The target is a Myb/SANT-like domain-containing protein from Oomycota, possibly a single domain of it.

Target sequence: MRSQRRTTYQNMHEIVKLAKKYSPKLVKGYSAGNISVVDKKSWLEVCDRKHRYGANLRAYYKEWKRQAAKPSFWEWLDDESVEVEGIPRTKLERETVLYCDTVAERQKFALSVQNGIIVRDATQEIVETGEEGWIFVLRDGVLYGGQKETKKIPRIHHTSFVGGECVQTAGMMVIVDGIIKTIYPHSGHYRPSEHELLVLLQFLVANGVDLRGVEVDVQRIQKVYRATVNGALIRKLDNAHFWKAYRVLNYLEHKHSSWKNGLFDDLVEIAVKTTGGVCDFNESNTAEDRNMVDANEVVASTDFEFEGMDLDGSTISHSSTCDSAFGNPIELLATCEMQE

Starting minibinder: EEDEEDEEDEEDEEEDREDFGLSDEDLIELGEARLEQAFELLREGDSEEDDRRANNILVDVILFLLRNGLPLDELIEFIEETDEELEEAEEED

In silico complex, binder last:
């Protein structure tokens, strides 16, 4: 170690300097925003060298926390005599999650858009997900996706595609003959917000995907019951609320128009103070969301009635500012790695 | 097998069982242990891929801490100490 020189240590030091420089901005203006990190509940799974299933790790972690005198969690866990009721050692060690750490491993799941059609990037095979859909993430401008796997070893989760790294957006899609039909902006591992949904929709349009006929589930399915009784499946469907993707895109762009100026938000605040309240915001950002949504859509005969279809009433008197295009924080950190 | 088909419900149940016991200090300590894996890659590895993986782990830990409003102080000190040791080794050549 001490006799070996690595430019990577220099890059890590430079990354830390950049993180210090932008830390107040990232915390204040970015937390709504441009990057989604793995959720706290998944941190054990991500940090585990073996990437064992997080639910099993959490049960062992709870037992470890209860003990008075103990080594570190990972040292304690290495003791093969340690066991939690209901989760035998063999289950803990067997149930692992696939984590694609290398570029080569990730290429298997890379997707691309060819003339509006979603294909597997490596094979150019047209994507067909089935009705259950594929989970996906977006990172470094690349869409990764595949079938969620929870019954085989290793498991495949949203974290699998990028080795638990942060993502620009995450969710699930139903794709038929390469044409996106339905988007579910839900991931228990990344918990994407409206901002990550906006990022996804903008990405798709920028890459030539036609959003006409695409629907978005605007209310996450909070509870899914797998039951042996037919009623449980119906309840799962009853929790979904679908809007046309164009309506969602227009609404989110209006709602978050100033957010794409995270650092810009600070500058705008300064300008407002110096001009006595007059701000050079684009006046088109004050257009009513409803007017933009009515342009190309007729009322569907679904249970999404107009009076019952608010995106949380956030269309009224919100002054929320979010930067939807402030710049990819991953790109920012990567730029730091390349700086001399 | 059929118990494993309840994995999607398990995700919801994990959310409902919010008390998974990870305090801010636990999150930071786990992140530091994760970063030590990155330093092991640097100390023992010698490939560009190992270097890339180490950098990615650093980025992930930093972004996780920042997004959750957690302090970077201990992590930064550890990295700066490691960087200083590397600089000293280079100067001895």
């Amino acid at each position: 170690m001490r006799s070996q020189r690595r430019t990577t240590y220099q890059n890590m030091h430079e990354i830390v300097k950049l993180a210090k420089k932008y830390s107040p901005k990232l915390v204040k203006g970015y937390s709504a925003g441009n990057i989604s990190v793995v959720d706290k509940k998944s941190w054990l799974e991500v940090c585990d060298r073996k990437h064992r299933y997080g639910a099993n790790l959490r049960a062992y972690y709870k037992e470890w926390k209860r003990q008075a005198a103990k080594p570190s969690f990972w040292e304690w866990l290495d003791d093969e005599s340690v066991e939690v009721e209901g989760i035998p050692r063999t289950k803990l060690e067997r149930e692992t999650v696939l984590y694609c750490d290398t570029v080569a491993e990730r290429q298997k799941f890379a997707l691309s858009v060819q003339n509006g059609i979603i294909v597997r990037d490596a094979t150019q095979e047209i994507v067909e997900t089935g009705e259950e859909g594929w989970i996906f993430v977006l990172r470094d401008g690349v869409l990764y996706g595949g079938q969620k796997e929870t019954k085989k070893i290793p498991r495949i989760h949203h974290t699998s595609f990028v080795g638990g790294e942060c993502v620009q957006t995450a969710g699930m899609m139903v794709i038929v003959d390469g044409i996106i039909k339905t988007i579910y902006p839900h991931s228990g591992h990344y918990r994407p917000s409206e901002h990550e949904l906006l990022v996804l929709l903008q990405f798709l349009v920028a890459n030539g995907v036609d959003l006409r006929g695409v629907e978005v589930d605007v209310q996450r399915i909070q509870k899914v019951y797998r039951a042996t009784v037919n009623g449980a499946l119906i309840r799962k469907l009853d929790n979904a609320h679908f809007w046309k993707a164009y309506r969602v895109l227009n609404y989110l762009e209006h709602k978050h128009s100033s957010w794409k100026n995270g650092l810009f938000d600070d500058l705008v605040e300064i300008a407002v103070k110096t001009t006595g309240g007059v701000c050079d915001f684009n006046e088109s950002n004050t257009a009513e969301d409803r007017n933009m949504v009515d342009a190309n859509e007729v009322v569907a005969s679904t249970d999404f009635e107009f009076e019952g279809m608010d995106l949380d009433g956030s269309t009224i008197s919100h002054s929320s500012t979010c930067d939807s295009a402030f710049g990819n924080p991953i790109e920012l950190l990567a730029t730091c790695e390349m700086q001399e | 097998e059929e118990d494993e088909e309840d994995e999607e419900d398990e995700e919801d149940e994990e959310e409902d069982r919010e008390d998974f016991g990870l305090s801010d200090e636990d999150l930071i300590e786990l992140g530091e242990a994760r970063l030590e894996q990155a330093f092991e890659l640097l100390r023992e590895g010698d490939s560009e891929e190992d270097d890339r993986r180490a950098n990615n782990i650093l980025v992930d830990v930093i972004l996780f801490l920042l997004r959750n409003g957690l302090p970077l102080d201990e992590l930064i000190e550890f990295i700066e100490e490691t960087d200083e040791e590397l600089e000293e080794a280079e100067e001895e050549d």

The site is largely helical, with nonpolar surfaces around target Y9, M12 and I15 and around target W43, L44, Y61 and W74, bordered by lysines and arginines. All structures and binding effects here come from computation, not from experiment. Every mutation is in the binder.

## Variant 1: G45→I, E80→Q

Loop residue G45 has no stable contact, while E80 in helix 4 forms a salt bridge with target K20. The variant is predicted to engage the target less strongly than the starting design, which is kept. Neither new residue holds a contact, so the lost bridge may be responsible, or the loop may need glycine's flexibility.

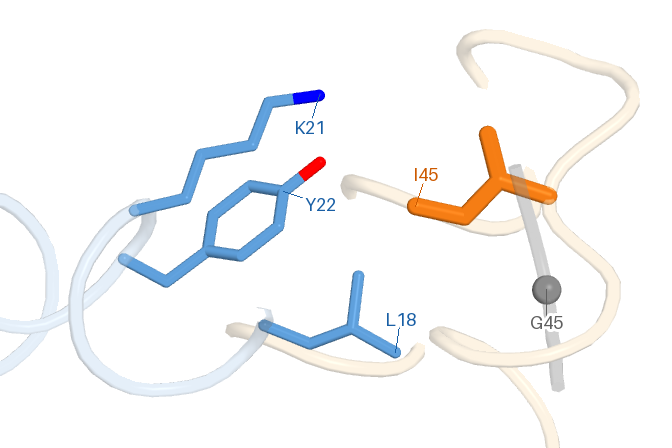
G45→I near target L18, K21 and Y22, with the old residue gray, the new one orange and the target's residues blue. These views use one predicted model apiece and draw its polar contacts as dashes; the discussion ignores those that don't recur across predictions.

## Variant 2: E4→D, R43→A

E4 in the opening loop has no lasting partner, and R43 in helix 2 grazes target Y9. Engagement likely remains steady, and a tie is not carried forward. D4 stays free and A43 grazes target R5, suggesting that neither position contributes much.

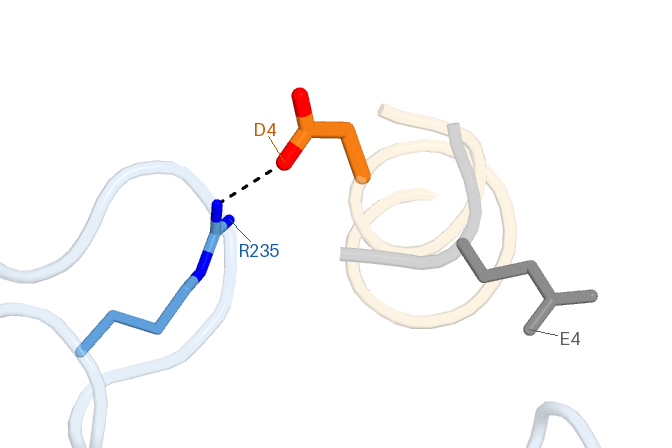
E4→D, shown with target R235.

## Variant 3: D19→N, T82→S, A89→L, E90→D

The loop backbone at D19 hydrogen-bonds to target K62. In helix 4, T82 rests against target Y9, A89 is free, and E90 brushes target R6 and Q10. Predicted binding is unchanged. N19, S82 and L89 hold no contacts, but D90 reaches target Y9, perhaps offsetting the losses.

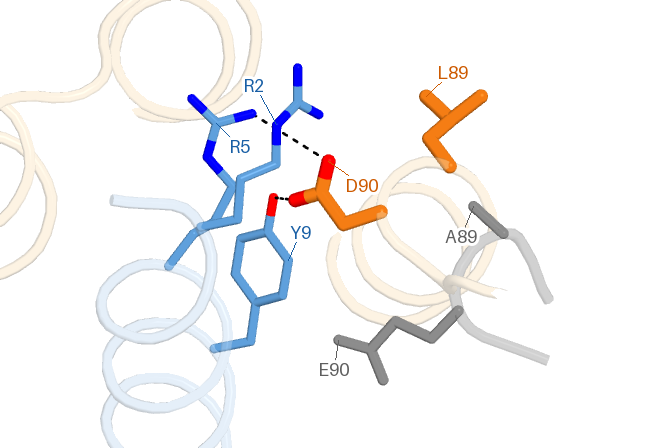
E90→D and A89→L with target R2, R5 and Y9.

## Variant 4: D26→E, L42→M, L86→M, E91→D

In helix 2, D26 bonds to target Y61 and K65, and L42 covers target T8, Y9 and M12. In helix 4, L86 meets target Y9 and E91 is free. The binder is expected to lose affinity relative to the best design so far. Both methionines keep the leucines' partners, but E26 loses target Y61 and binder L27 leaves target W43. The longer acid may fit poorly, though its effect is not isolated.

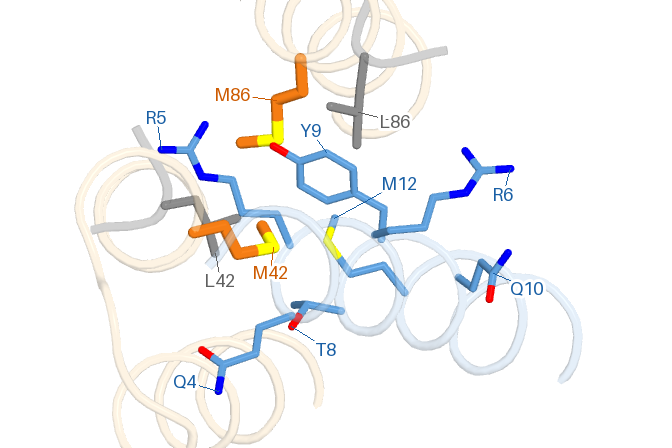
L42→M and L86→M with target R5, T8, Y9 and M12.

## Variant 5: F20→Y, F39→M, L42→V, R67→A

Loop residue F20 lies against target K41 and R58, F39 and L42 share target M12, and R67 in helix 3 hydrogen-bonds to the backbone of target I35. The modelled binder becomes neither tighter nor weaker. Y20 keeps the ring's contacts, M39 and V42 meet target Y9 without M12, and A67 loses the hydrogen bond, which appears dispensable.

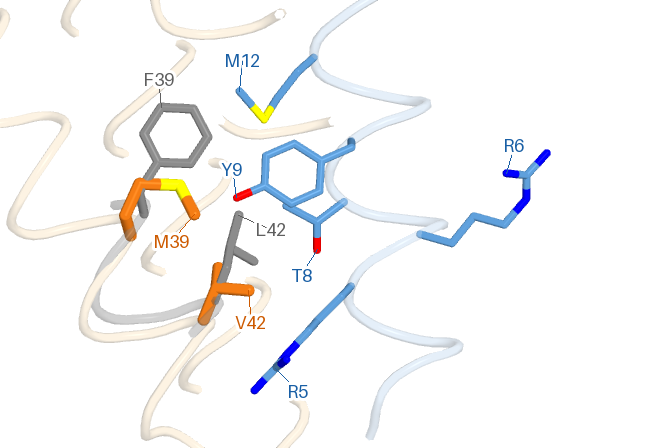
L42→V and F39→M with target R5, Y9 and M12.

## Variant 6: E14→L, E90→K

E14 in helix 1 pairs with target R58, while E90 only skims the target. With these mutations, engagement will likely be preserved. L14 gives up the salt bridge, and K90 settles against target R2 and Y9, possibly an even trade.

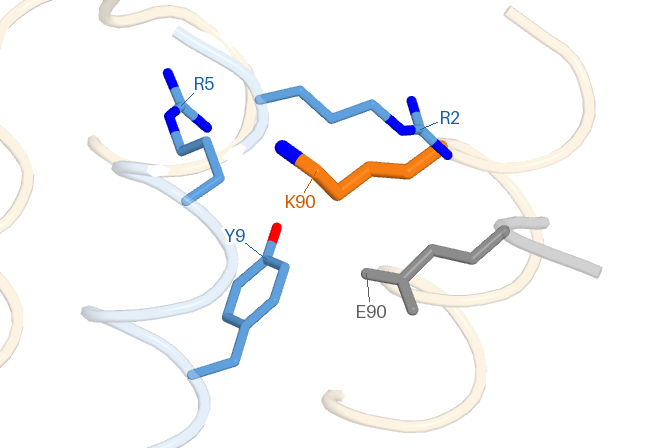
E90→K with target R2, R5 and Y9.

## Variant 7: E5→L, E49→F, L63→R, L66→V

Loop residue E5 is free, and in helix 3, E49, L63 and L66 touch target T102, C166 and L26 respectively. The variant is computed to engage less strongly than the best design so far. F49 spreads over more surface, but R63 moves to target I35 and V66 only grazes target V27. Poorer nonpolar packing in the shifted pose may outweigh the added contact.

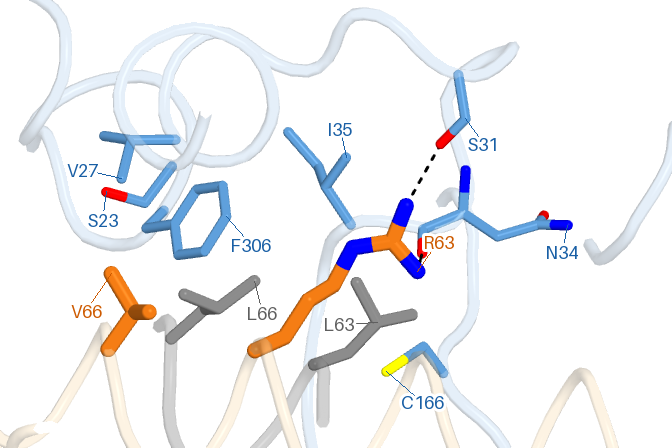
L63→R and L66→V with target V27, I35 and C166.

## Variant 8: E5→T, R17→F, L22→F, A89→M

Of these four, only loop residue L22 has steady partners, target L44 and Y61. Engagement likely holds level. F22 adds target K40 and F17 reaches target R191, but binder L27 and L30 lose target W43 and W74 respectively, so gains and losses may cancel.

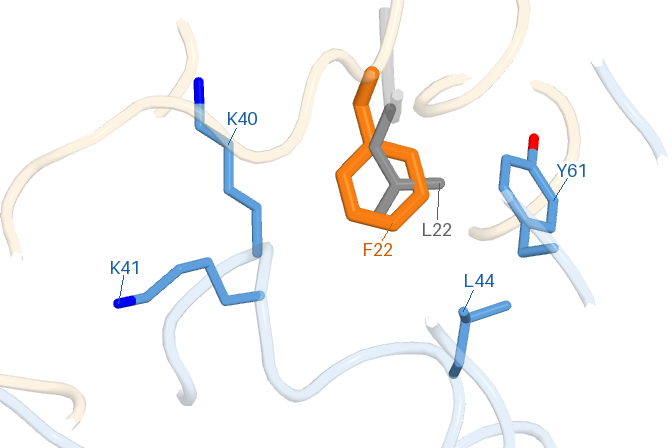
L22→F with target K40, K41, L44 and Y61.

## Variant 9: L30→I, R53→E, L63→V, I79→A

L30 in helix 2 sits against target W43, L44 and W74. R53 brushes target D101, L63 meets target C166, and I79 meets target V16. Predicted binding is severely impaired. I30 loses target W74, E53 brings a negative charge near target D101, and A79 hardly reaches the surface. Repulsion and lost packing could both contribute.

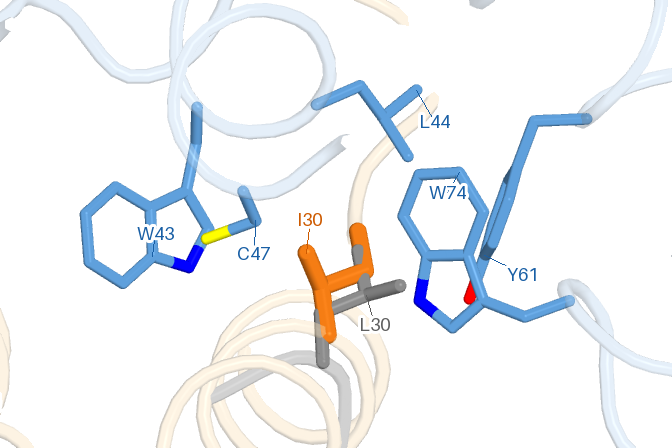
L30→I with target W43, L44, C47, Y61 and W74.

## Variant 10: L30→F, E40→L, D51→T, L66→A

L30 touches target W43, L44 and W74, E40 pairs with target R49, D51 hydrogen-bonds to target T8, and L66 meets target L26. The expected affinity is on a par with the best design so far, still the starting one. F30 adds target C47, Y61 and F73, while the salt bridge and hydrogen bond disappear. Fuller packing may balance these polar losses.

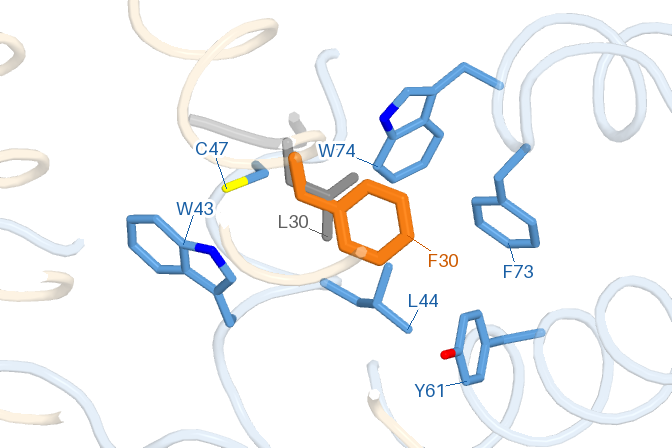
L30→F with target W43, Y61, F73 and W74.

## Variant 11: L58→I, F64→D

In helix 3, L58 touches target M12 and I15, and F64 lies against target V38, K40 and W43. Once mutated, the binder is predicted to bind far more weakly. No reliable pose emerges, so new contacts are unknown. Placing a charge where a ring covered nonpolar surface is a plausible cause, though L58→I may contribute.

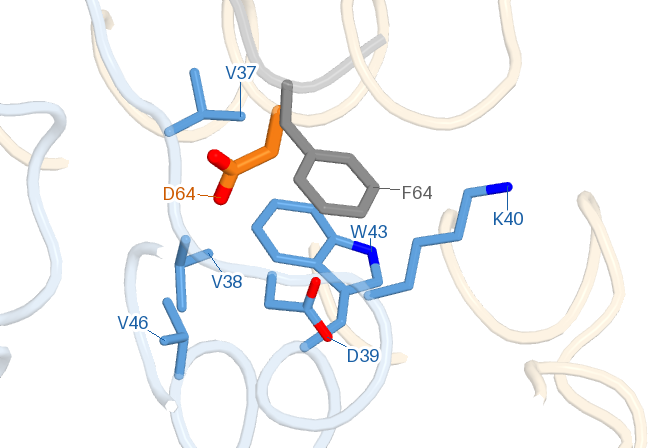
F64→D overlaid on the earlier pose, with target V38, K40 and W43.

## Variant 12: L30→F, L42→I

These helix 2 leucines serve different patches, L30 around target W43 and L42 around target Y9. If the binder takes on both mutations, engagement will likely be enhanced, and this becomes the best design so far. F30 adds target Y61 and F73, I42 keeps the leucine's partners, and the backbones of binder G21 and S23 bond to target Y61. The ring probably fills the aromatic patch better, this time with E40 and D51 intact, but neither mutation is tested alone.

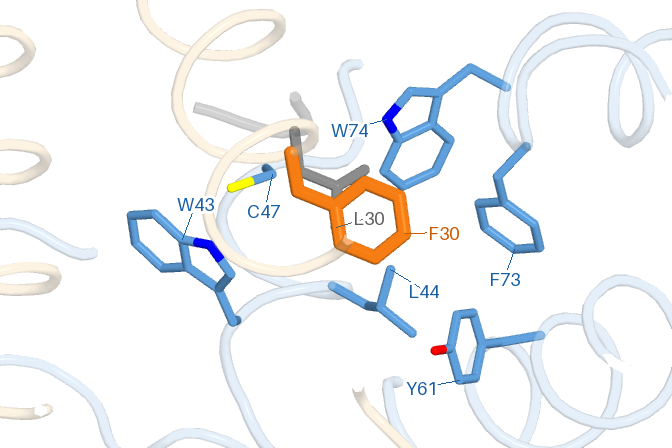
L30→F with target W43, L44, Y61, F73 and W74.

## Variant 13: E5→D, E8→R, L22→M, E48→D

In the updated design, E5 grazes target Y53 and E8 hydrogen-bonds to it. L22 touches target L44 and Y61, and E48 meets target Q4. The variant is predicted to engage as strongly as the best design so far. D5 and R8 hold no contacts, M22 preserves the packing, and D48 bonds to target Q4, suggesting that the E8 bond is replaceable.

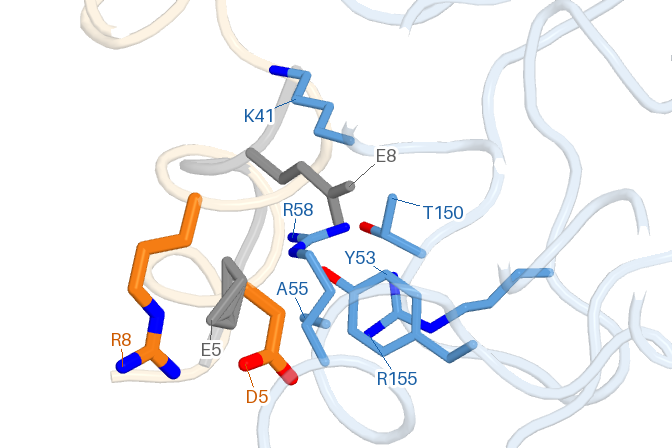
E8→R and E5→D with target Y53, T150 and R155.

## Variant 14: L27→R, E40→F, N55→Y, I79→F

L27 in helix 2 rests on target K40 and W43, and E40 pairs with target R49. N55 meets target I15 and A271, and I79 meets target V16. Engagement likely fades sharply. With no dependable pose, explanations are tentative: R27 may repel target K40, and the new rings may crowd the interface.

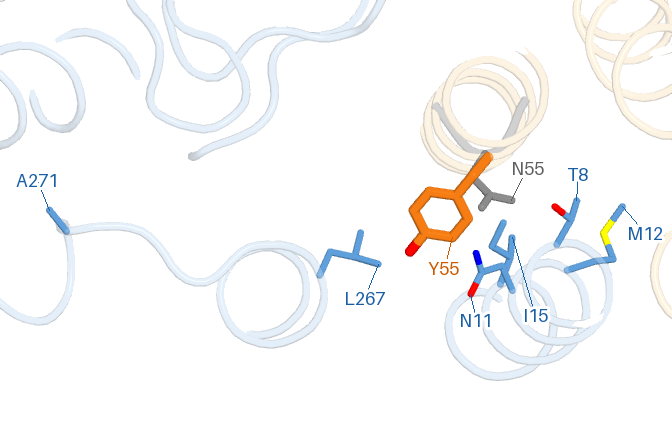
N55→Y with target N11, M12, I15 and A271.

## Variant 15: E18→R, L22→Y, A33→Y, D83→K

E18 in helix 1 is free, L22 touches target L44 and Y61, A33 in helix 2 just reaches target W74, and D83 in helix 4 bonds to target H13. Predicted binding is improved, and all four mutations are carried forward. Y22 adds target K40, K41 and R58, while Y33 lies against target C47, R49 and W74 and hydrogen-bonds to that arginine. K83 moves to target Y9 and M12, and R18 stays free. The tyrosines may help because their rings suit both aromatic neighbours and long basic side chains, but the credit cannot be divided.

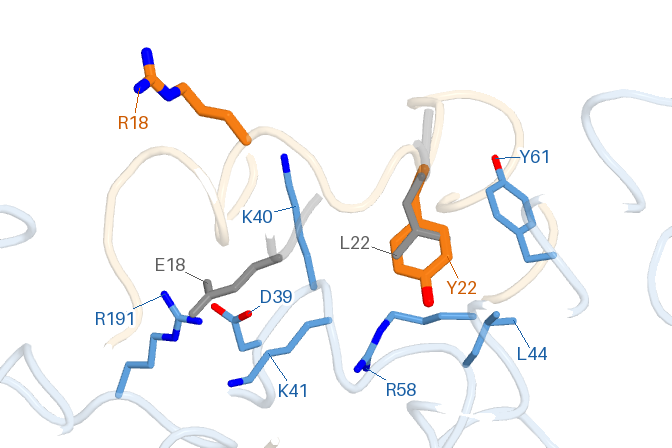
L22→Y and E18→R with target K40, K41, L44, R58, Y61 and R191.

## Variant 16: F20→G, N55→I

F20 lies against target K41 and R58, while N55 now only skims the surface around target I15. The binder is expected to show a loss in affinity against the best design so far. I55 gains packing, including target T8, N11 and I15, but G20 has no contact, and binder E7 and E8 lose partners. Removing the ring may loosen the binder's opening segment.

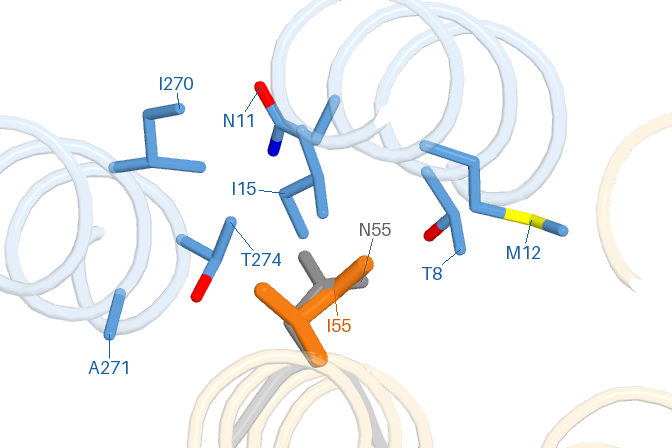
N55→I with target T8, N11, I15 and T274.

## Variant 17: L63→K, R67→K

Both helix 3 residues touch target V37, and L63 also meets target C166 and F264. The modelled binder is neither tighter nor weaker, so the mutations are not kept. K63 retains target C166 and K67 meets target Y30 and V37. Lysine's hydrocarbon stem may supply enough packing here.

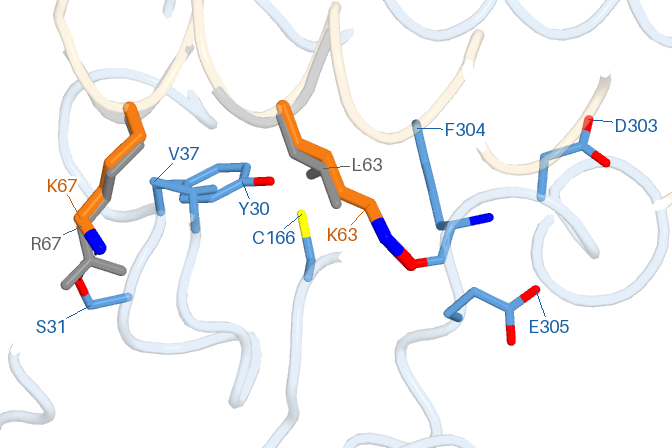
L63→K and R67→K with target Y30, V37 and C166.

## What this target wants

The best design overall is variant 15, which carries E18→R, L22→Y, L30→F, A33→Y, L42→I and D83→K and has a confidently predicted interface.

Final sequence: EEDEEDEEDEEDEEEDRRDFGYSDEDLIEFGEYRLEQAFELIREGDSEEDDRRANNILVDVILFLLRNGLPLDELIEFIEETKEELEEAEEED

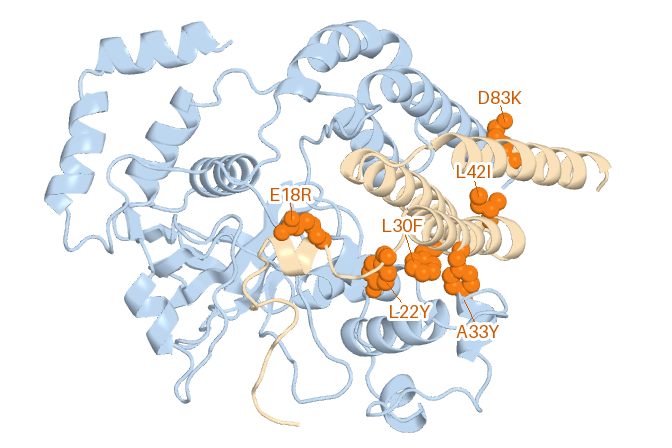
The final complex, with the target pale blue, the binder pale orange and the mutated side chains as orange spheres.

The predictions favor aromatic residues at binder positions 22, 30 and 33, together covering target W43, L44, Y61, F73 and W74, although each arrives alongside other mutations. They also favor keeping a ring at binder position 20, nonpolar side chains at 27, 42, 58, 64 and 79, and the acids D26 and E80 opposite target K65 and K20. Several acids near the binder's ends tolerate change, as does position 67.

The predictions disfavor variants that put a charge at binder position 27 or 64 beside target W43, place an acid at 53 near target D101, or strip the side chain at 20 or 79. Each of these cautions is inferred from mutations made in combination.